# Mutating a minibinder against PilZ from Peribacillus deserti

The target is the pilus assembly protein PilZ from Peribacillus deserti, or possibly one domain of it.

Target sequence: MMKIGDTLTFEPKHSLQPEKYQAMVVEIQDNSLFIDYPVNLETRKTVFLLDGSQMKGSFVGKDNNVYLFDTEVIGRKLANIPMIQLQCPTNDDYIKIQRRQFVRIDAALDVAVHPLHFDFEPFIAVTLDISAGGLCLALPRGAFIPPSAPLMVWLALDMKSGEMQYLKIESKLVRINETATGTRHASIQFSGLTSSEKQYILRYCFERQLEMKKKGL

Starting binder, 66 residues: SESDAQRLVRKIERLARKKGRKKITSRFVFAVPEKLIAAGPPEEELDDKIEEIIEEVLREEEEAAQ

Predicted structure:
Amino acid sequence: MMKIGDTLTFEPKHSLQPEKYQAMVVEIQDNSLFIDYPVNLETRKTVFLLDGSQMKGSFVGKDNNVYLFDTEVIGRKLANIPMIQLQCPTNDDYIKIQRRQFVRIDAALDVAVHPLHFDFEPFIAVTLDISAGGLCLALPRGAFIPPSAPLMVWLALDMKSGEMQYLKIESKLVRINETATGTRHASIQFSGLTSSEKQYILRYCFERQLEMKKKGL
Amino acid sequence: SESDAQRLVRKIERLARKKGRKKITSRFVFAVPEKLIAAGPPEEELDDKIEEIIEEVLREEEEAAQ
Repeated sequence: MMKIGDTLTFEPKHSLQPEKYQAMVVEIQDNSLFIDYPVNLETRKTVFLLDGSQMKGSFVGKDNNVYLFDTEVIGRKLANIPMIQLQCPTNDDYIKIQRRQFVRIDAALDVAVHPLHFDFEPFIAVTLDISAGGLCLALPRGAFIPPSAPLMVWLALDMKSGEMQYLKIESKLVRINETATGTRHASIQFSGLTSSEKQYILRYCFERQLEMKKKGL
Repeated sequence: SESDAQRLVRKIERLARKKGRKKITSRFVFAVPEKLIAAGPPEEELDDKIEEIIEEVLREEEEAAQ
């Protein structure tokens, strides 16, 4: 759930004006939440919040879902750094919003990853999962993707008809996670997906889910 | 309509079959774009370059099987 170091986004609860603030969780103690001084996301300037100010807060959890909550400025505290005390929501007070628009399925598909700007060596890999929004792949030993490098992903879909459907999709690297064994997994987001390509991927995912359901998996 | 990716794959498959390869997997198909240089040859040289790469991939497969 919420933890120290999480970034919170706030907006006034009853304001008609769009104003968003950002702050980091500094301390969680009893029923109190402490943040550093918030900054306005548009101006990047520190914001002074009055005691009793009611706000809507949000953060992205470890599960990549958005959690919404209501809170109120209770007071302030000067310790090693200036802090603002907020009413800490209980677990039942969160509204969970699912960020994923597409179902992901486990699938081992062949892919080829190429640079768009010739800044890394292309490589072949196998997916761990796929959705219409992206995929996760196992990085081969020695493969390298520069941060923020745009990618071209070649994807081979093994359709139920037995026909191989090949797609070439502009993409971007979202993150690389290292497992306990030292294997690296790359999460890739599709950025240039045509309607036709999207329908092929969605059909593949549907056929795969149906196949797994028939097998009791 | 057929995508650029599908057209390139059909070209790779056609040229590989011409050289005697009967079963063409996605892993084999992807070896060709992996070996193409970044700038790519002119269109009239593309088939010759792809044939050269297919021969290289077939040679490497034969060596790995020994």

The site consists mainly of target β-strands, which carry D110, A112, H114, I124, W154 and Y166, together with loop residues such as P122. The binder meets it with two helices. All structures and binding outcomes here are computational estimates, and none has been measured. Each step mutates the best design so far and is compared with it.

## Step 1: V9F

V9F is predicted to bind worse. Binder V9, in helix 1, packs against target Y166. Phenylalanine could stack with tyrosine, but the variant cannot be placed confidently, suggesting that the ring fits this space poorly.

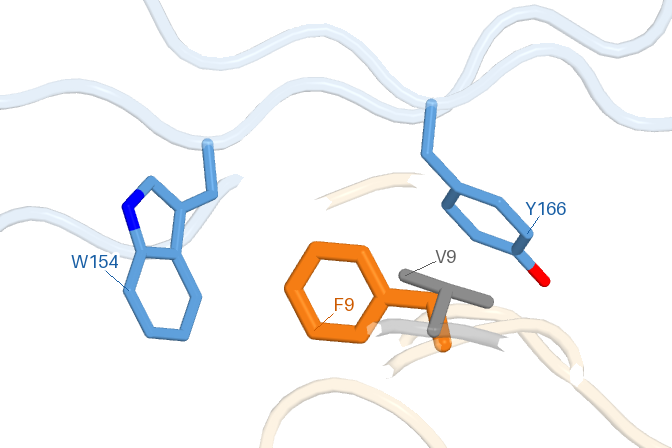
V9F near target W154 and Y166, with the old side chain gray, the new one orange and target residues blue. Throughout, dashed lines are the polar contacts of just the one model drawn; the text goes by what most predictions agree on, which may be fewer bonds.

## Step 2: V29W

With V29W, the modelled interface deteriorates. Binder V29 meets target Y166 from helix 2. No reliable pose emerges with tryptophan, whose large indole may crowd the tyrosine.

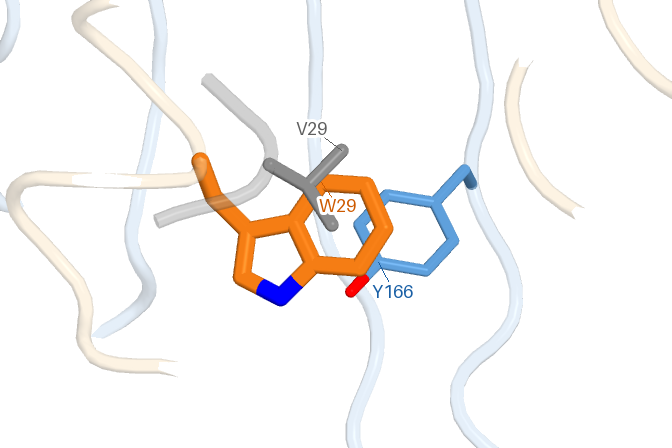
V29W beside target Y166, overlaid on the earlier pose.

## Step 3: R27A

R27A underperforms in silico. Binder R27, in helix 2, forms a salt bridge with target D110. Alanine has neither the charge nor the reach for this pairing, which may explain why the binder's placement becomes uncertain.

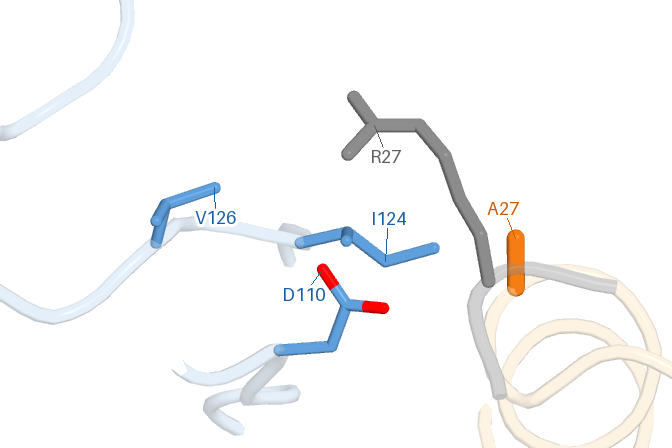
R27A with target D110, I124 and V126.

## Step 4: E34K

E34K leaves predicted binding about the same and is not kept. At this helix 2 position, both glutamate and lysine rest on target P122. The sign of the charge appears to matter little against this nonpolar ring.

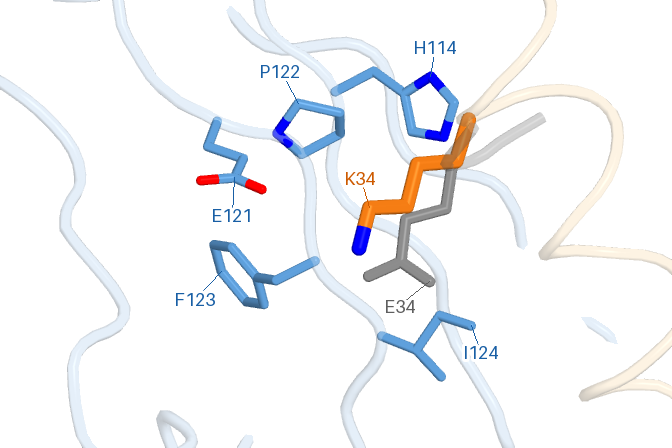
E34K near target H114, P122 and I124.

## Step 5: Q6H + S26D

This pair is expected to hurt. Binder Q6, in helix 1, hydrogen-bonds to the backbone of target Y166, while S26, in helix 2, hydrogen-bonds to target D110 and packs against it and Y166. The variant has no dependable pose. Aspartate could repel D110 and histidine could miss the backbone, but their effects cannot be separated.

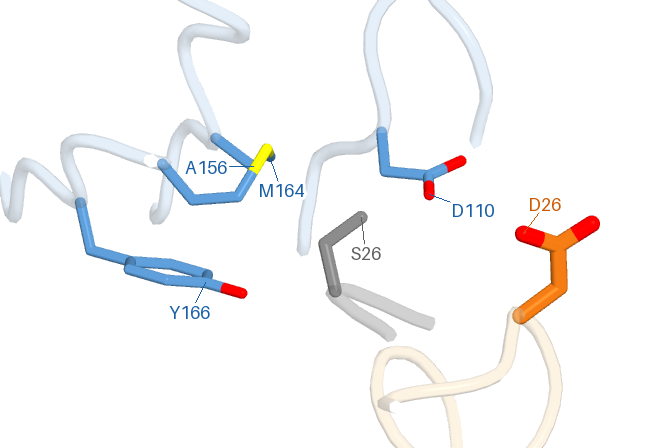
S26D near target D110 and Y166, overlaid on the earlier pose.

## Step 6: L8E + V29P

L8E + V29P is expected to be a weaker binder. Binder L8, in helix 1, packs against target W154, and V29 against target Y166. Glutamate puts a charge into an aromatic contact, while proline can distort helix 2. Either might account for the unresolved binding mode.

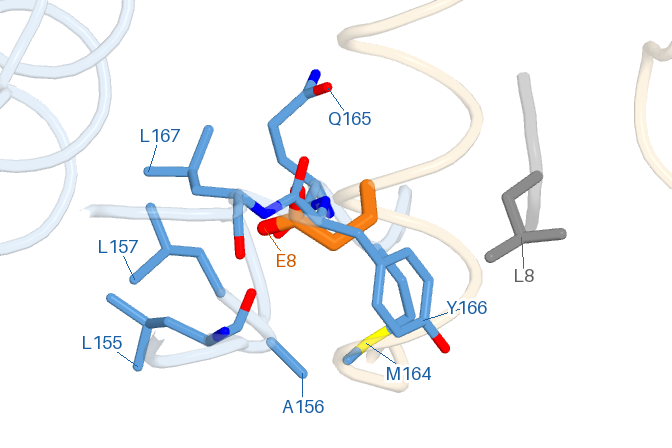
L8E near target L155, Y166 and L167, overlaid on the earlier pose.

## Step 7: V9T + E13S

The modelled interface deteriorates with V9T + E13S, and the pose is uncertain. In helix 1, binder V9 sits against target Y166, which E13 only grazes. Threonine keeps valine's shape but adds polarity, and serine favors helices less than glutamate does. Either change could be responsible.

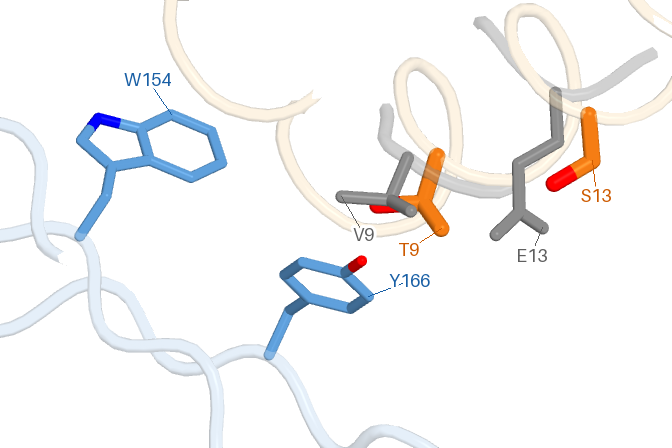
V9T + E13S with target W154 and Y166, overlaid on the earlier pose.

## Step 8: R27G

R27G is predicted to bind worse, with no trustworthy pose. Like alanine, glycine cannot form the salt bridge to target D110, and it may also loosen helix 2. Together, the two substitutions suggest that the arginine side chain matters.

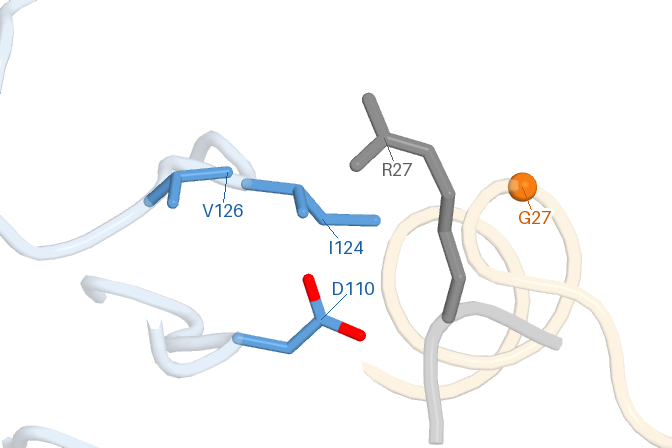
R27G near target D110, I124 and V126, overlaid on the earlier pose.

## Step 9: F30R

F30R underperforms in silico. From helix 2, binder F30 lies across target D110, V111, A112, I124, W154, L155, A156 and Y166. Arginine could in principle pair with D110, but no convincing complex results, probably because a flexible, charged side chain covers this largely nonpolar patch poorly.

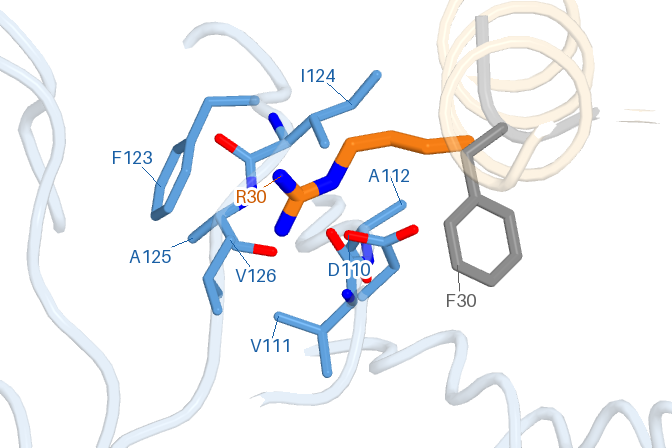
F30R near target D110, A112 and I124, overlaid on the earlier pose.

## Step 10: Q6M + E34F

With Q6M + E34F, the modelled interface improves, and both mutations are carried forward. Binder M6 trades glutamine's hydrogen bond to the Y166 backbone for packing against target Q165 and Y166. F34 keeps the contact with target P122 and also reaches H114, while binder A5 loses touch with target K168. Added nonpolar packing plausibly helps, though neither mutation can be credited alone.

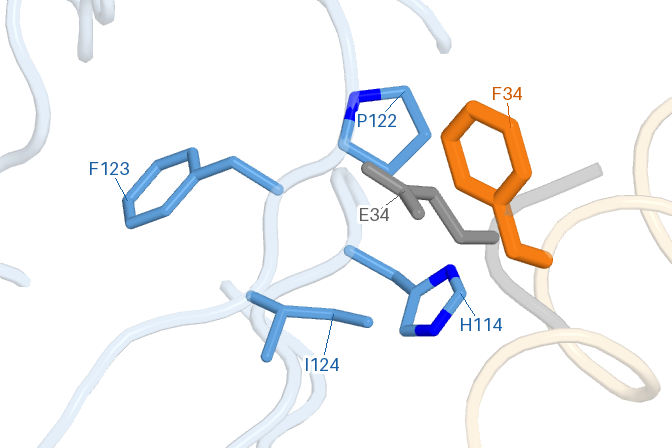
E34F with target H114, P122, F123 and I124.

## Step 11: T25L

T25L is expected to be a much weaker binder, and its pose is unreliable. Binder T25 lies in the loop just before helix 2 and only brushes target Y166, so its contacts do not explain the loss. Threonine may cap the helix or shape the loop in a way leucine cannot.

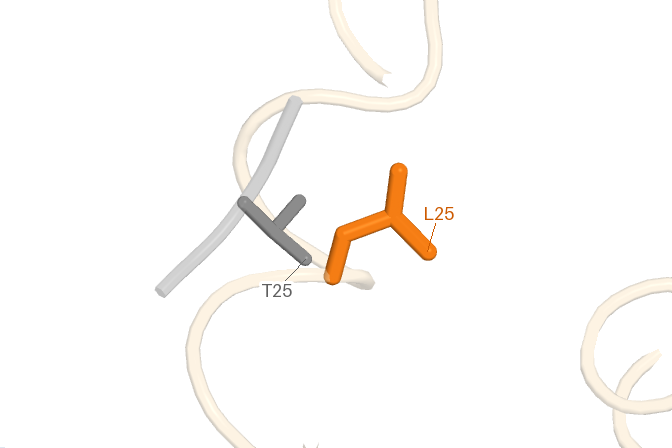
T25L, with no target residue close enough to be drawn.

## Step 12: V29S + F34E

Predicted binding is far worse for V29S + F34E. Serine replaces the valine against target Y166, and glutamate returns in place of the ring against target H114 and P122. The variant cannot be positioned with confidence. Both mutations remove nonpolar surface from helix 2, and their shares of the loss are unknown.

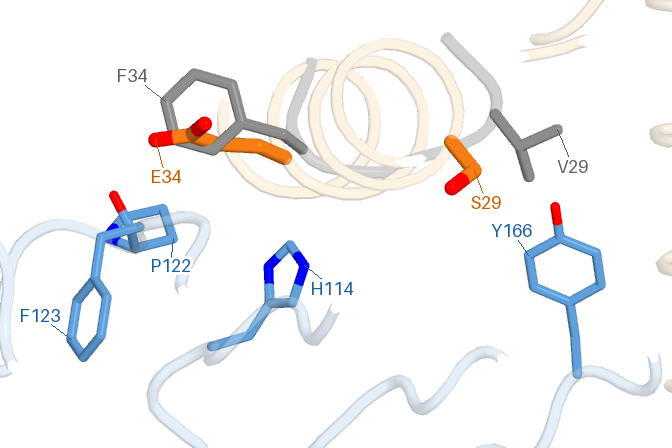
V29S + F34E near target H114, P122 and Y166, overlaid on the earlier pose.

## Step 13: P33L

P33L outperforms the best design so far by a wide margin in silico and is retained. Proline and leucine both pack against target W154, and binder L8 loses its contact with that residue, so the contacts alone do not explain the gain. Leucine may cover the indole better, and it restores a backbone NH that could steady helix 2.

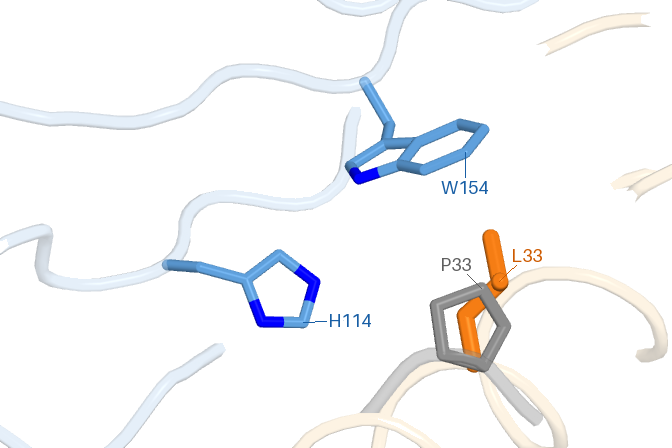
P33L with target H114 and W154.

## Step 14: A5W + F34Y

A5W + F34Y is expected to hurt. In helix 1, binder A5 touches target W154, whereas W5 extends to Y166, L167 and K168 as well. Binder F34 by now packs against target A112, H114, P122, F123 and I124; Y34 keeps only H114 and P122 and adds W154. Binder I37 shifts from target H114 to W154, and F30 loses target I124. The larger side chains may push helix 2 out of its seat.

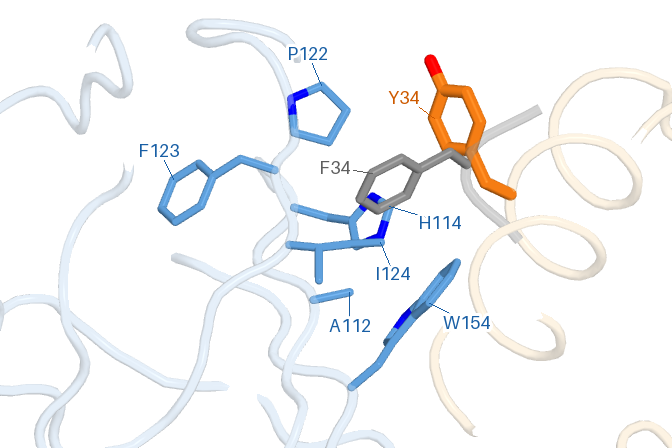
F34Y near target H114, P122, I124 and W154.

## Step 15: F34H

F34H makes no appreciable difference in silico and is not adopted. Histidine at binder position 34 touches only target P122, giving up A112, H114, F123 and I124. Phenylalanine's broader packing therefore seems to add little.

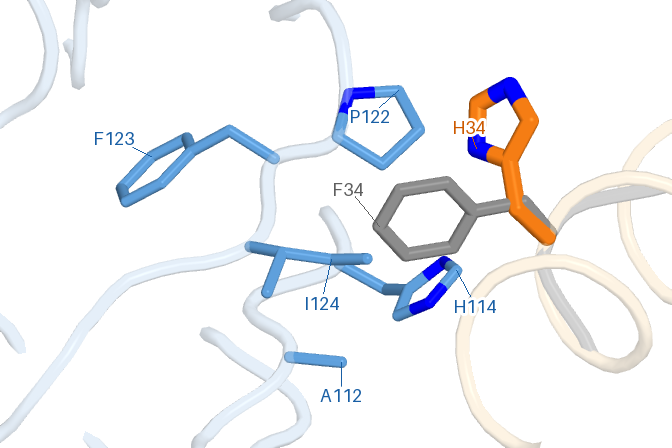
F34H with target A112, H114, P122, F123 and I124.

## Step 16: F34Y

On its own, F34Y is predicted to bind about as well as the best design so far, which stays unchanged. Tyrosine keeps only target P122 from phenylalanine's packing and adds a hydrogen bond to target E121, perhaps in compensation. The loss in step 14 thus points to A5W, alone or in combination with the tyrosine.

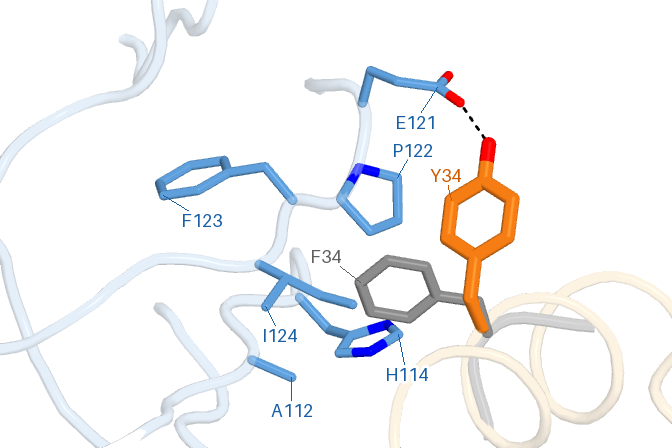
F34Y near target E121, P122 and I124.

## Step 17: F34I

F34I is expected to be a stronger binder and is kept. Isoleucine packs against target P122, F123 and I124, releasing A112 and H114. Elsewhere, binder L8 regains target W154, F30 picks up target L155, and R27 exchanges packing on target D110 for a backbone hydrogen bond to it. The compact, branched side chain may let both helices settle better than any of the rings does.

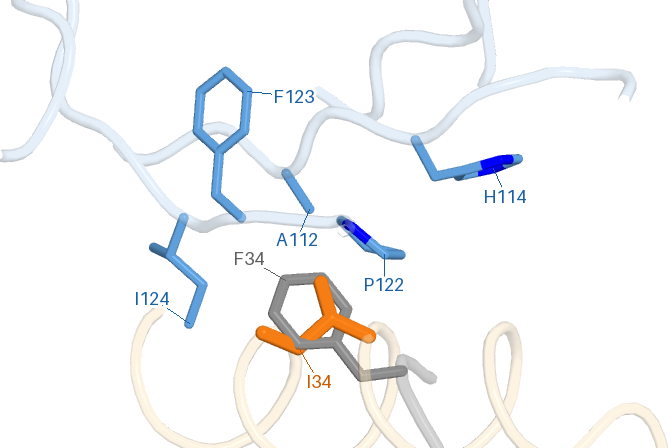
F34I with target A112, H114, P122, F123 and I124.

## What the predictions favor

The best design overall carries Q6M + P33L + E34I. It has a confidently modelled interface and is predicted to bind far better than the starting design.

Final sequence: SESDAMRLVRKIERLARKKGRKKITSRFVFAVLIKLIAAGPPEEELDDKIEEIIEEVLREEEEAAQ

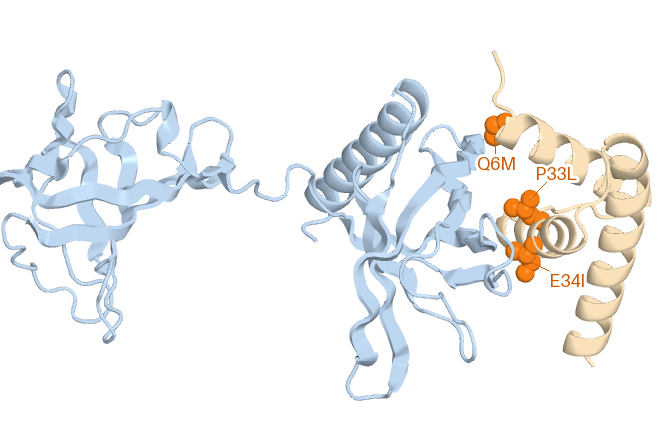
The final complex, with the target pale blue, the binder pale orange and side chains that differ from the start as orange spheres.

The predictions favor nonpolar coverage of the strands around target W154 and Y166, centered on the aromatic ring of binder F30. Binder V9, V29 and M6 surround Y166, although methionine's own contribution is not isolated. Binder A5, L8 and L33 meet W154, and leucine in place of proline at 33 gives the largest predicted gain. Target D110 is best served by a positive charge and a small hydrogen-bonding partner, supplied by binder R27 and S26. Near target P122, binder position 34 tolerates varied side chains, with isoleucine preferred over the rings tried.

The predictions disfavor large aromatics at binder positions 9 and 29, and probably at 5, as well as arginine at 30, loss of the R27 side chain, and leucine in place of loop residue T25. Polar replacements at 8, 9 and 29, proline at 29 and aspartate at 26 also look unfavorable, though that evidence comes only from paired mutations.